Substitutions in a nanobody against KhpA

The target is the bacterial RNA-binding protein KhpA: MKQLIEYIVSNIVNHPESVSVSEEATEDKDTTKYLIKVDPEDVGRVIGKQGKVIKAIRQLVRIAAIQKGTRAIVDLLEDETKVAAPQEPPAESPAETSVELSTEE

The starting nanobody, numbered sequentially along its chain: EVQLVESGGGLVQPGGSLRLSCAASGRTDDIYRMGWFRQAPGKGRELVASISSWYDSTYYPDSVEGRFTISRDNAKRMVYLQMNSLRAEDTAVYYCAAKDYARPGGEYDYWGQGTQVTVSS

Folding the sequences together gives this model.
Amino acid sequence: MKQLIEYIVSNIVNHPESVSVSEEATEDKDTTKYLIKVDPEDVGRVIGKQGKVIKAIRQLVRIAAIQKGTRAIVDLLEDETKVAAPQEPPAESPAETSVELSTEE
Amino acid sequence: EVQLVESGGGLVQPGGSLRLSCAASGRTDDIYRMGWFRQAPGKGRELVASISSWYDSTYYPDSVEGRFTISRDNAKRMVYLQMNSLRAEDTAVYYCAAKDYARPGGEYDYWGQGTQVTVSS
């Protein structure tokens, strides 16, 4: 299960070298919790808009766990030590005055 | 833009309880995680709880595990922090914060003004 999650996540992030998955036992002996750790830049890729990506990962893992006669909980370990300063308006002007990056969705 | 407004702070005795509320307004559709931070005088800002808006996920640091509970009501755009078994070291200004999926970096992009919690005998 851990290797499956690592494989999927490593193929959708920009920093696959930072991907790790850890296992935690739960109070329910038949349930294992898997914590995904990724580079903070990649958190959004793993979550997806409206949670679509993380929900898909959970669905696949849930199905695979049932086939093995077990239960799995999947969660993303976010970087809780990184605290943005209070909302800072861009300095006197945004650095992105050029359009080379912002004109292409 | 998103506005966050905290309420529920106050003075409480050690061992007591408080419930903080955070009301979110504005363009909240892309807010995917909300959290509570605290800052004691002379100390840095510390995360004490966070909760995903889109899926079932909560986080607590060891310092509050078992004592604080975060919950949410997406229909009301509210996040709550139930604080039990309060100690003097929990005295701080408590801030509500939110992450915007549309902004890169995974940072908390929006912050409330804070509500004071004082635990004193």

All structures and binding changes here are computed predictions, and none has been checked by measurement.

The first mutant has arginine in place of Ser57 in CDR2 and phenylalanine in place of Tyr101 in CDR3. Ser57 hydrogen-bonds to target Asp75, while Tyr101 lies against target Gly44, Gly48 and Lys49 and hydrogen-bonds to the backbone there. Predicted affinity decreases sharply, and the starting design remains the running best. No reliable pose emerges. Losing either hydroxyl could be responsible, as could the bulk of arginine.

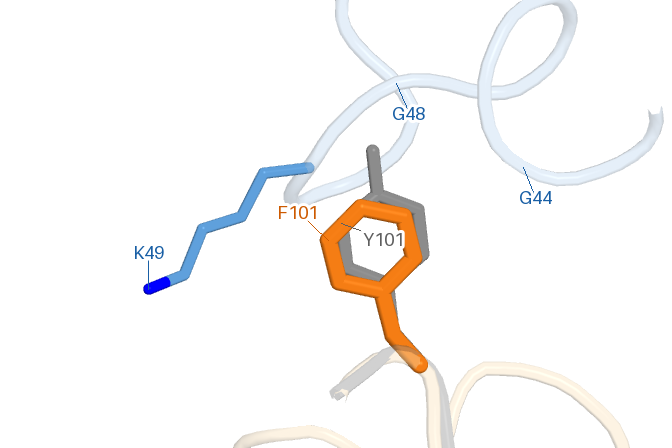
Phenylalanine in place of Tyr101, overlaid on the earlier pose near target Gly44, Gly48 and Lys49, with the old side chain gray, the new one orange and target residues blue. Dashes in these pictures mark polar contacts in a single prediction; the description keeps to bonds found in a majority of the models.

Next come histidine in place of Arg33 in CDR1 and tyrosine in place of Ser50 in CDR2. Arg33 forms a salt bridge with target Glu80, which Ser50 only grazes. The pair is predicted to be very harmful, and the binding mode becomes uncertain. Histidine is shorter and mostly uncharged, so it probably cannot keep the bridge, and tyrosine may crowd the same glutamate.

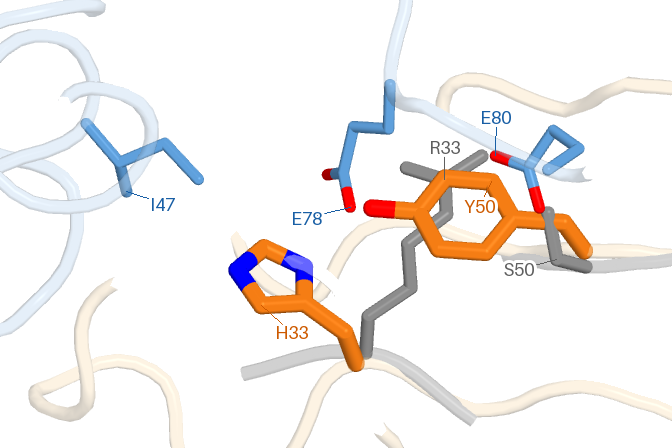
His33 and Tyr50 overlaid on the earlier pose, with target Ile47, Glu78 and Glu80.

Histidine in place of Ser50, at the edge of target Glu80, is then tried alone. This mutant is far inferior by the score and has no dependable placement. Since Arg33 is intact, a ring at position 50 appears disruptive in itself, perhaps for lack of room.

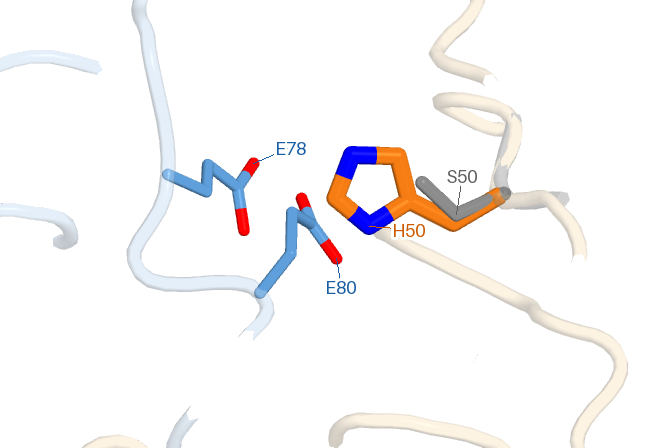
His50 overlaid on the earlier pose, beside target Glu78 and Glu80.

Another mutant combines glycine in place of Ser50 with two CDR3 substitutions, phenylalanine in place of Gly105 and tryptophan in place of Glu107. Ser50 and Gly105 skim target Glu80 and Pro40, respectively; Glu107 rests on target Lys82 and Ala84 and pairs with the lysine's charge. The predicted effect is negative, with no trustworthy pose. Tryptophan cannot form that salt bridge, though the other two substitutions may also contribute.

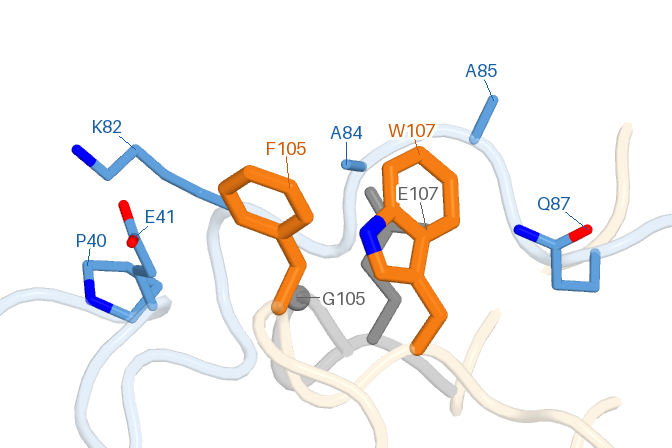
Trp107 and Phe105, with target Pro40, Glu41, Lys82, Ala84, Ala85 and Gln87.

Phenylalanine in place of Tyr59 in CDR2 is paired with asparagine in place of Tyr108 in CDR3. Tyr59 leans on target Glu80, and Tyr108 brushes target Glu80 and Ala84. The modelled interaction gets much weaker, and its geometry is unresolved. Both substitutions remove a tyrosine hydroxyl near the glutamate, which may matter, but their effects cannot be separated.

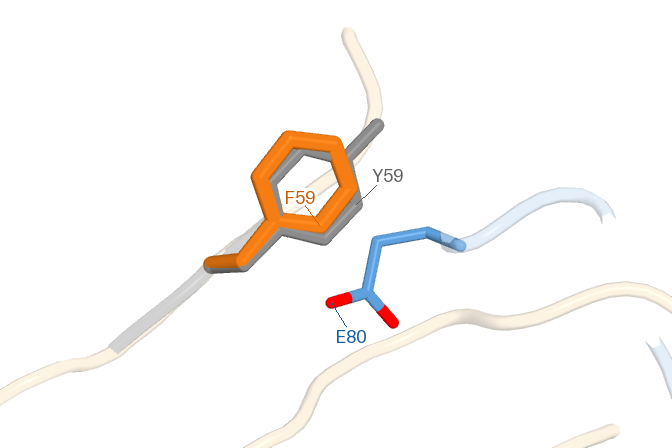
Phe59 overlaid on the earlier pose, next to target Glu80.

Arginine in place of Tyr101 changes only the residue covering target Gly44, Gly48 and Lys49. Predicted affinity decreases, leaving the starting design as the running best. The mutant finds no convincing pose. Glycines expose backbone that a flat ring can lie on, and a flexible, positive side chain probably suits this patch less well, especially beside a lysine.

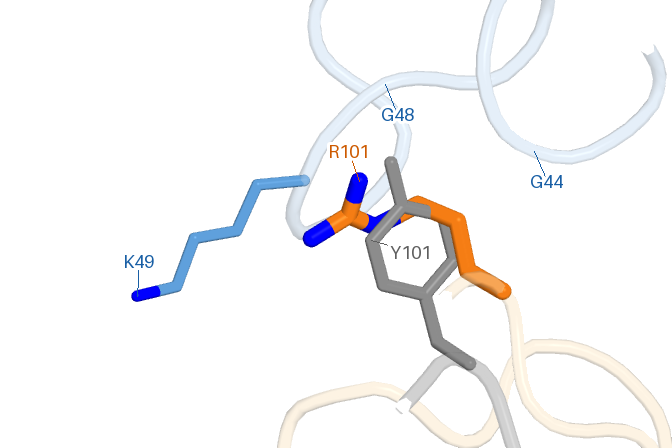
Arginine in place of Tyr101, with target Gly44, Gly48 and Lys49.

The next mutant has tyrosine in place of Trp54 and leucine in place of Tyr55, both in CDR2. Trp54 touches target Ile47, Lys49, Gln50 and Gly51, with a backbone hydrogen bond to Lys55; Tyr55 contacts target Ile54, Lys55 and Arg58. The modelled interaction gets stronger, and this becomes the running best. In a shifted pose, Tyr54 covers target Gln50 and Gly51, and Leu55 meets target Ile54 and Leu76. Binder Asp29 gains contact with target Gln50, and binder Tyr32 with target Val43, while polar links to target Arg58, Asp75 and Glu78 are lost. The smaller pair may seat better, with leucine matching its aliphatic neighbors, though neither substitution is tested separately.

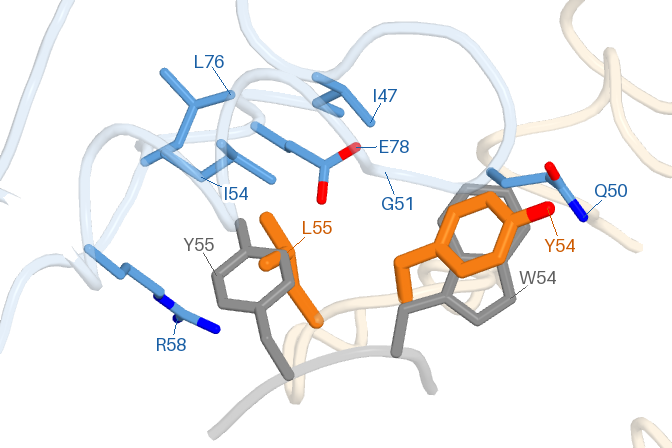
Tyr54 and Leu55, with target Ile47, Gln50, Gly51, Ile54, Arg58, Leu76 and Glu78.

Onto this design go histidine in place of Arg33, alanine in place of Tyr101 and leucine in place of Tyr108. Arg33 now bridges target Glu78 and Glu80, Tyr101 still covers the target's glycine patch, and Tyr108 hydrogen-bonds to target Glu80. The predicted effect is strongly negative. No firm pose is found, plausibly because a charge, a packing ring and a hydrogen-bond donor vanish together.

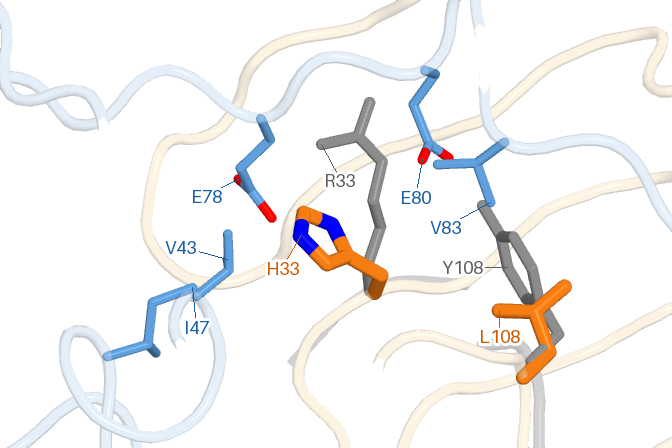
Leu108 and His33 overlaid on the earlier pose, with target Val43, Ile47, Glu78, Glu80 and Val83.

Lysine in place of Gly105 alters a position that only skirts target Pro40 and Glu41. It is predicted to be harmless but no improvement, and is not kept. The pose shifts and framework Trp111 reaches target Pro86, yet the lysine stays as peripheral as the glycine. It forms no salt bridge with Glu41, which may explain the lack of benefit.

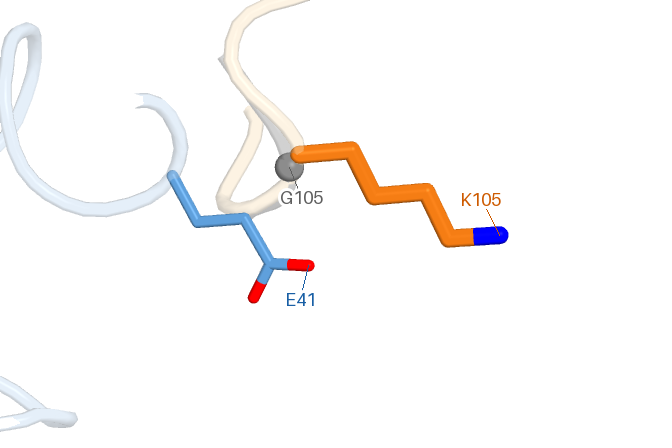
Lysine in place of Gly105, near target Glu41.

Three loops change at once with threonine in place of Asp29, leucine in place of Ser53 and arginine in place of Ala102. Asp29 lies against target Lys49 and Gln50 and hydrogen-bonds to the latter; the other two have no persistent target contact. The mutant is superior by the score, and all three substitutions enter the running best. Thr29 keeps the packing without the hydrogen bonds, while Leu53 and Arg102 make no lasting contact. As the pose moves, binder Trp111 gains target Pro86, binder Arg45 leaves target Pro90, and binder Arg27 approaches the like charge of target Lys49. These contacts do not readily explain the gain.

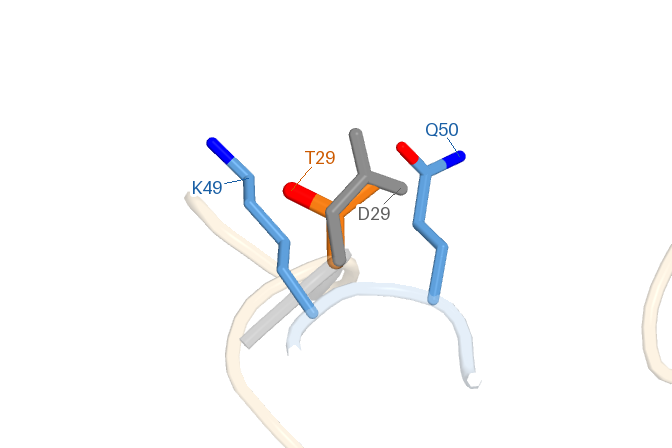
Threonine in place of Asp29, with target Lys49 and Gln50.

Leucine in place of Tyr54 replaces the ring lying on target Gln50 and Gly51. On its own, it is predicted to be very harmful, and no clear pose remains. Both tryptophan and tyrosine support a defined pose here, suggesting that this stretch of target loop prefers a broad aromatic face to a branched side chain.

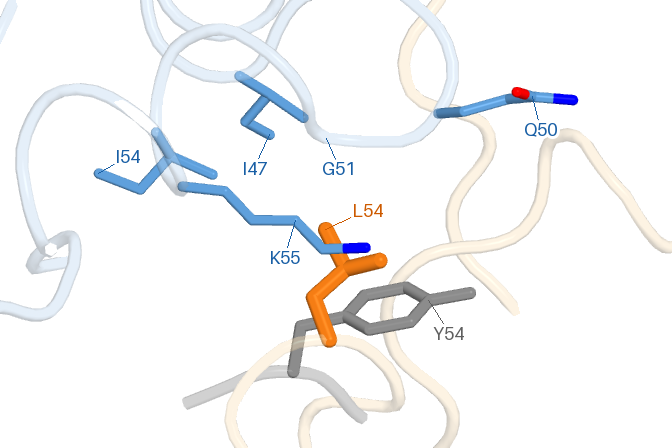
Leucine in place of Tyr54, with target Ile47, Gln50, Gly51, Ile54 and Lys55.

The following mutant carries isoleucine in place of Thr29, tyrosine in place of Arg33 and valine in place of Tyr101. Thr29 touches target Lys49 and Gln50, Arg33 pairs with target Glu78 and Glu80, and Tyr101 spans target Gly44, Gly48 and Lys49. Predicted affinity decreases steeply, and the model cannot settle on a placement. The lost charge at 33 and lost ring at 101 are likely causes, though isoleucine cannot be cleared.

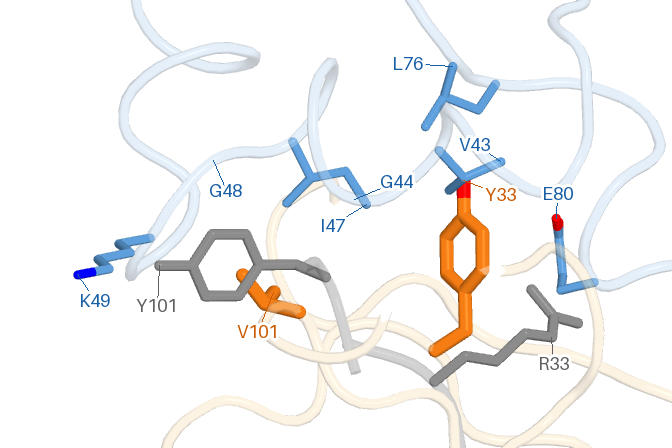
Tyr33 and Val101, with target Val43, Gly44, Ile47, Gly48, Lys49, Leu76 and Glu80.

Glycine in place of Arg103 removes a CDR3 side chain that scarcely reaches target Glu41. The predicted effect is positive, making this the running best. Gly103 is just as marginal, but contacts appear elsewhere: binder Thr29 and Gly106 form backbone hydrogen bonds with target Gln50 and Ala84, respectively, and binder Asp30 forms a salt bridge with target Lys49. Glycine may let the loop relax into a closer fit.

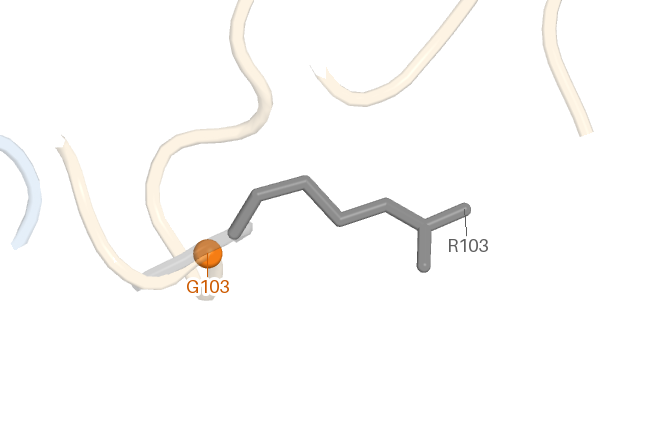
Glycine in place of Arg103, with no target residue near enough to draw.

Phenylalanine in place of Tyr32 in CDR1 comes with glutamine in place of Arg33 and aspartate in place of Tyr108. Tyr32 sits on target Val43, Gly44 and Ile47, Arg33 holds target Glu78 and Glu80, and Tyr108 contacts target Glu80 and Val83. The modelled interaction gets far weaker, without a credible pose. Removing a positive charge and adding a negative one near Glu80 probably turns attraction into repulsion; the role of Phe32 is unknown.

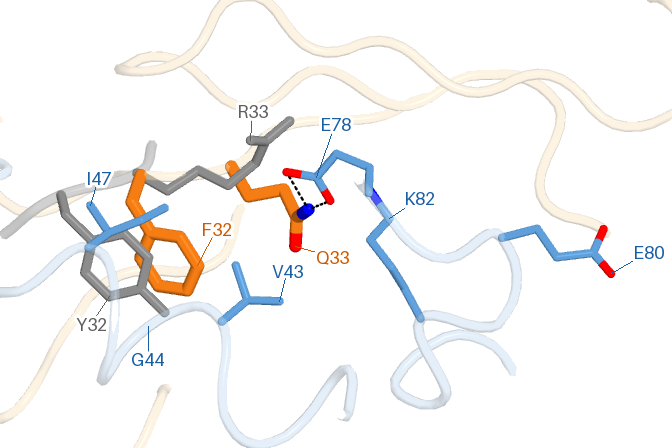
Phe32 and Gln33, with target Val43, Gly44, Ile47, Glu78, Glu80 and Lys82.

Arginine in place of Tyr101 returns, now with proline in place of Gly106. Tyr101 covers the target's glycine patch, and the Gly106 backbone bonds to target Ala84. This mutant is markedly inferior by the score and cannot be placed reliably. Arginine was already unfavorable alone, and proline, which is rigid and lacks an amide hydrogen, may also disturb the backbone pairing.

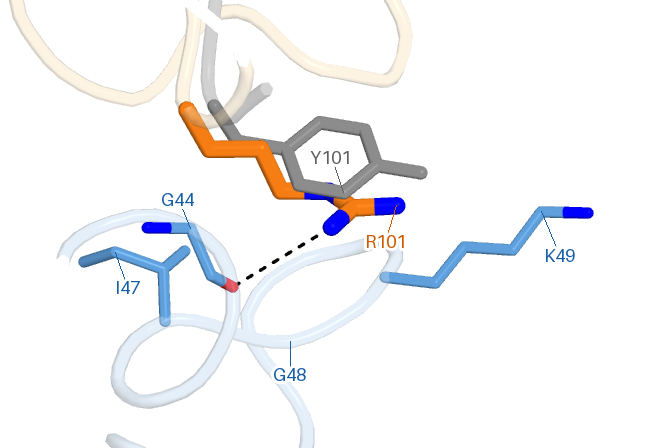
Arginine in place of Tyr101, with target Gly44, Ile47, Gly48 and Lys49.

Next are arginine in place of Ser52 in CDR2, asparagine in place of Tyr54 and serine in place of Tyr101. Ser52 hydrogen-bonds to target Glu78, and the two tyrosines line the target segment from Gly44 to Gly51. The combination is predicted to be severely harmful, leaving the pose in doubt. Small polar residues probably cannot replace the two rings, and arginine may be too large despite complementing the glutamate's charge.

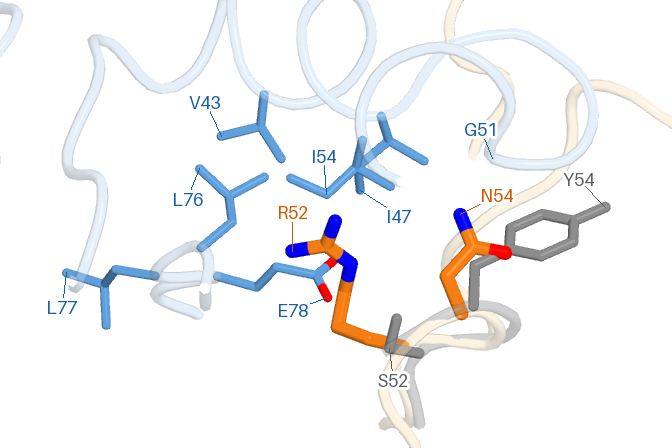
Asn54 and Arg52 overlaid on the earlier pose, with target Val43, Ile47, Gly51, Ile54, Leu76, Leu77 and Glu78.

Histidine in place of Tyr101 is combined with tyrosine in place of Pro104. Tyr101 rests on target Gly44, Gly48 and Lys49, and Pro104 shares a backbone hydrogen bond with target Glu41. Predicted affinity decreases, so the running best stands. His101 keeps the same packing partners, but Tyr104 has no stable contact, and the shifted pose loses the links from binder Asp30 to target Lys49 and from binder Gly106 to target Ala84. The smaller ring or a reshaped CDR3 could be responsible.

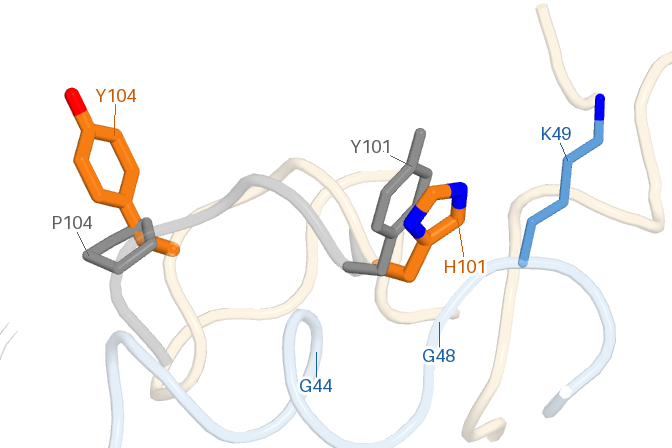
His101 and Tyr104, with target Gly44, Gly48 and Lys49.

The best design overall carries Thr29, Leu53, Tyr54, Leu55, Arg102 and Gly103. It is far superior to the start by the score, although confidence in its predicted interface is only moderate.

Its sequence is: EVQLVESGGGLVQPGGSLRLSCAASGRTTDIYRMGWFRQAPGKGRELVASISLYLDSTYYPDSVEGRFTISRDNAKRMVYLQMNSLRAEDTAVYYCAAKDYRGPGGEYDYWGQGTQVTVSS

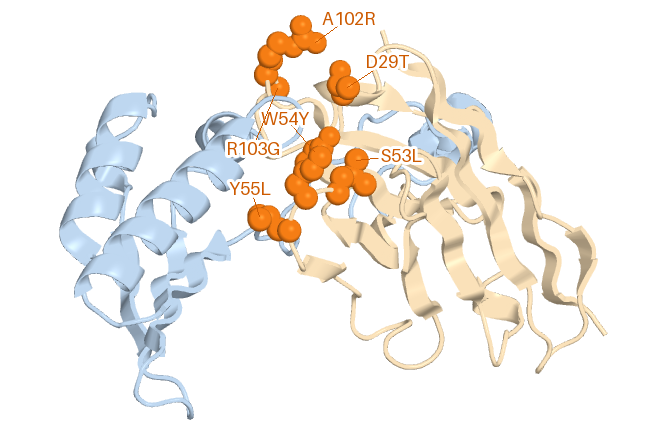
The final complex, with the target pale blue, the binder pale orange and side chains that differ from the start as orange spheres.

Against KhpA, the predictions favor aromatic rings on the glycine-rich segment: binder Tyr101 over target Gly44, Gly48 and Lys49, and binder Tyr54 over target Gln50 and Gly51. Single substitutions support both preferences. Nearby, binder Tyr32 and Leu55 supply nonpolar surface for target Val43, Ile47, Ile54 and Leu76, and binder Asp30 complements target Lys49.

At target Glu78 and Glu80, the models favor positive charges and hydroxyls, supplied by binder Arg33, Lys99, Ser50, Ser52 and Tyr108. Every mutant that replaces Arg33 or Tyr108 is predicted to bind much more weakly, though each carries other substitutions too. In CDR3, glycine is favored over arginine at 103, with the backbones of Pro104 and Gly106 left free to pair with target Glu41 and Ala84. The predictions argue against a ring at binder position 50, nonaromatic residues at 54 or 101, and, more tentatively, neutralizing position 33 or adding negative charge near target Glu80.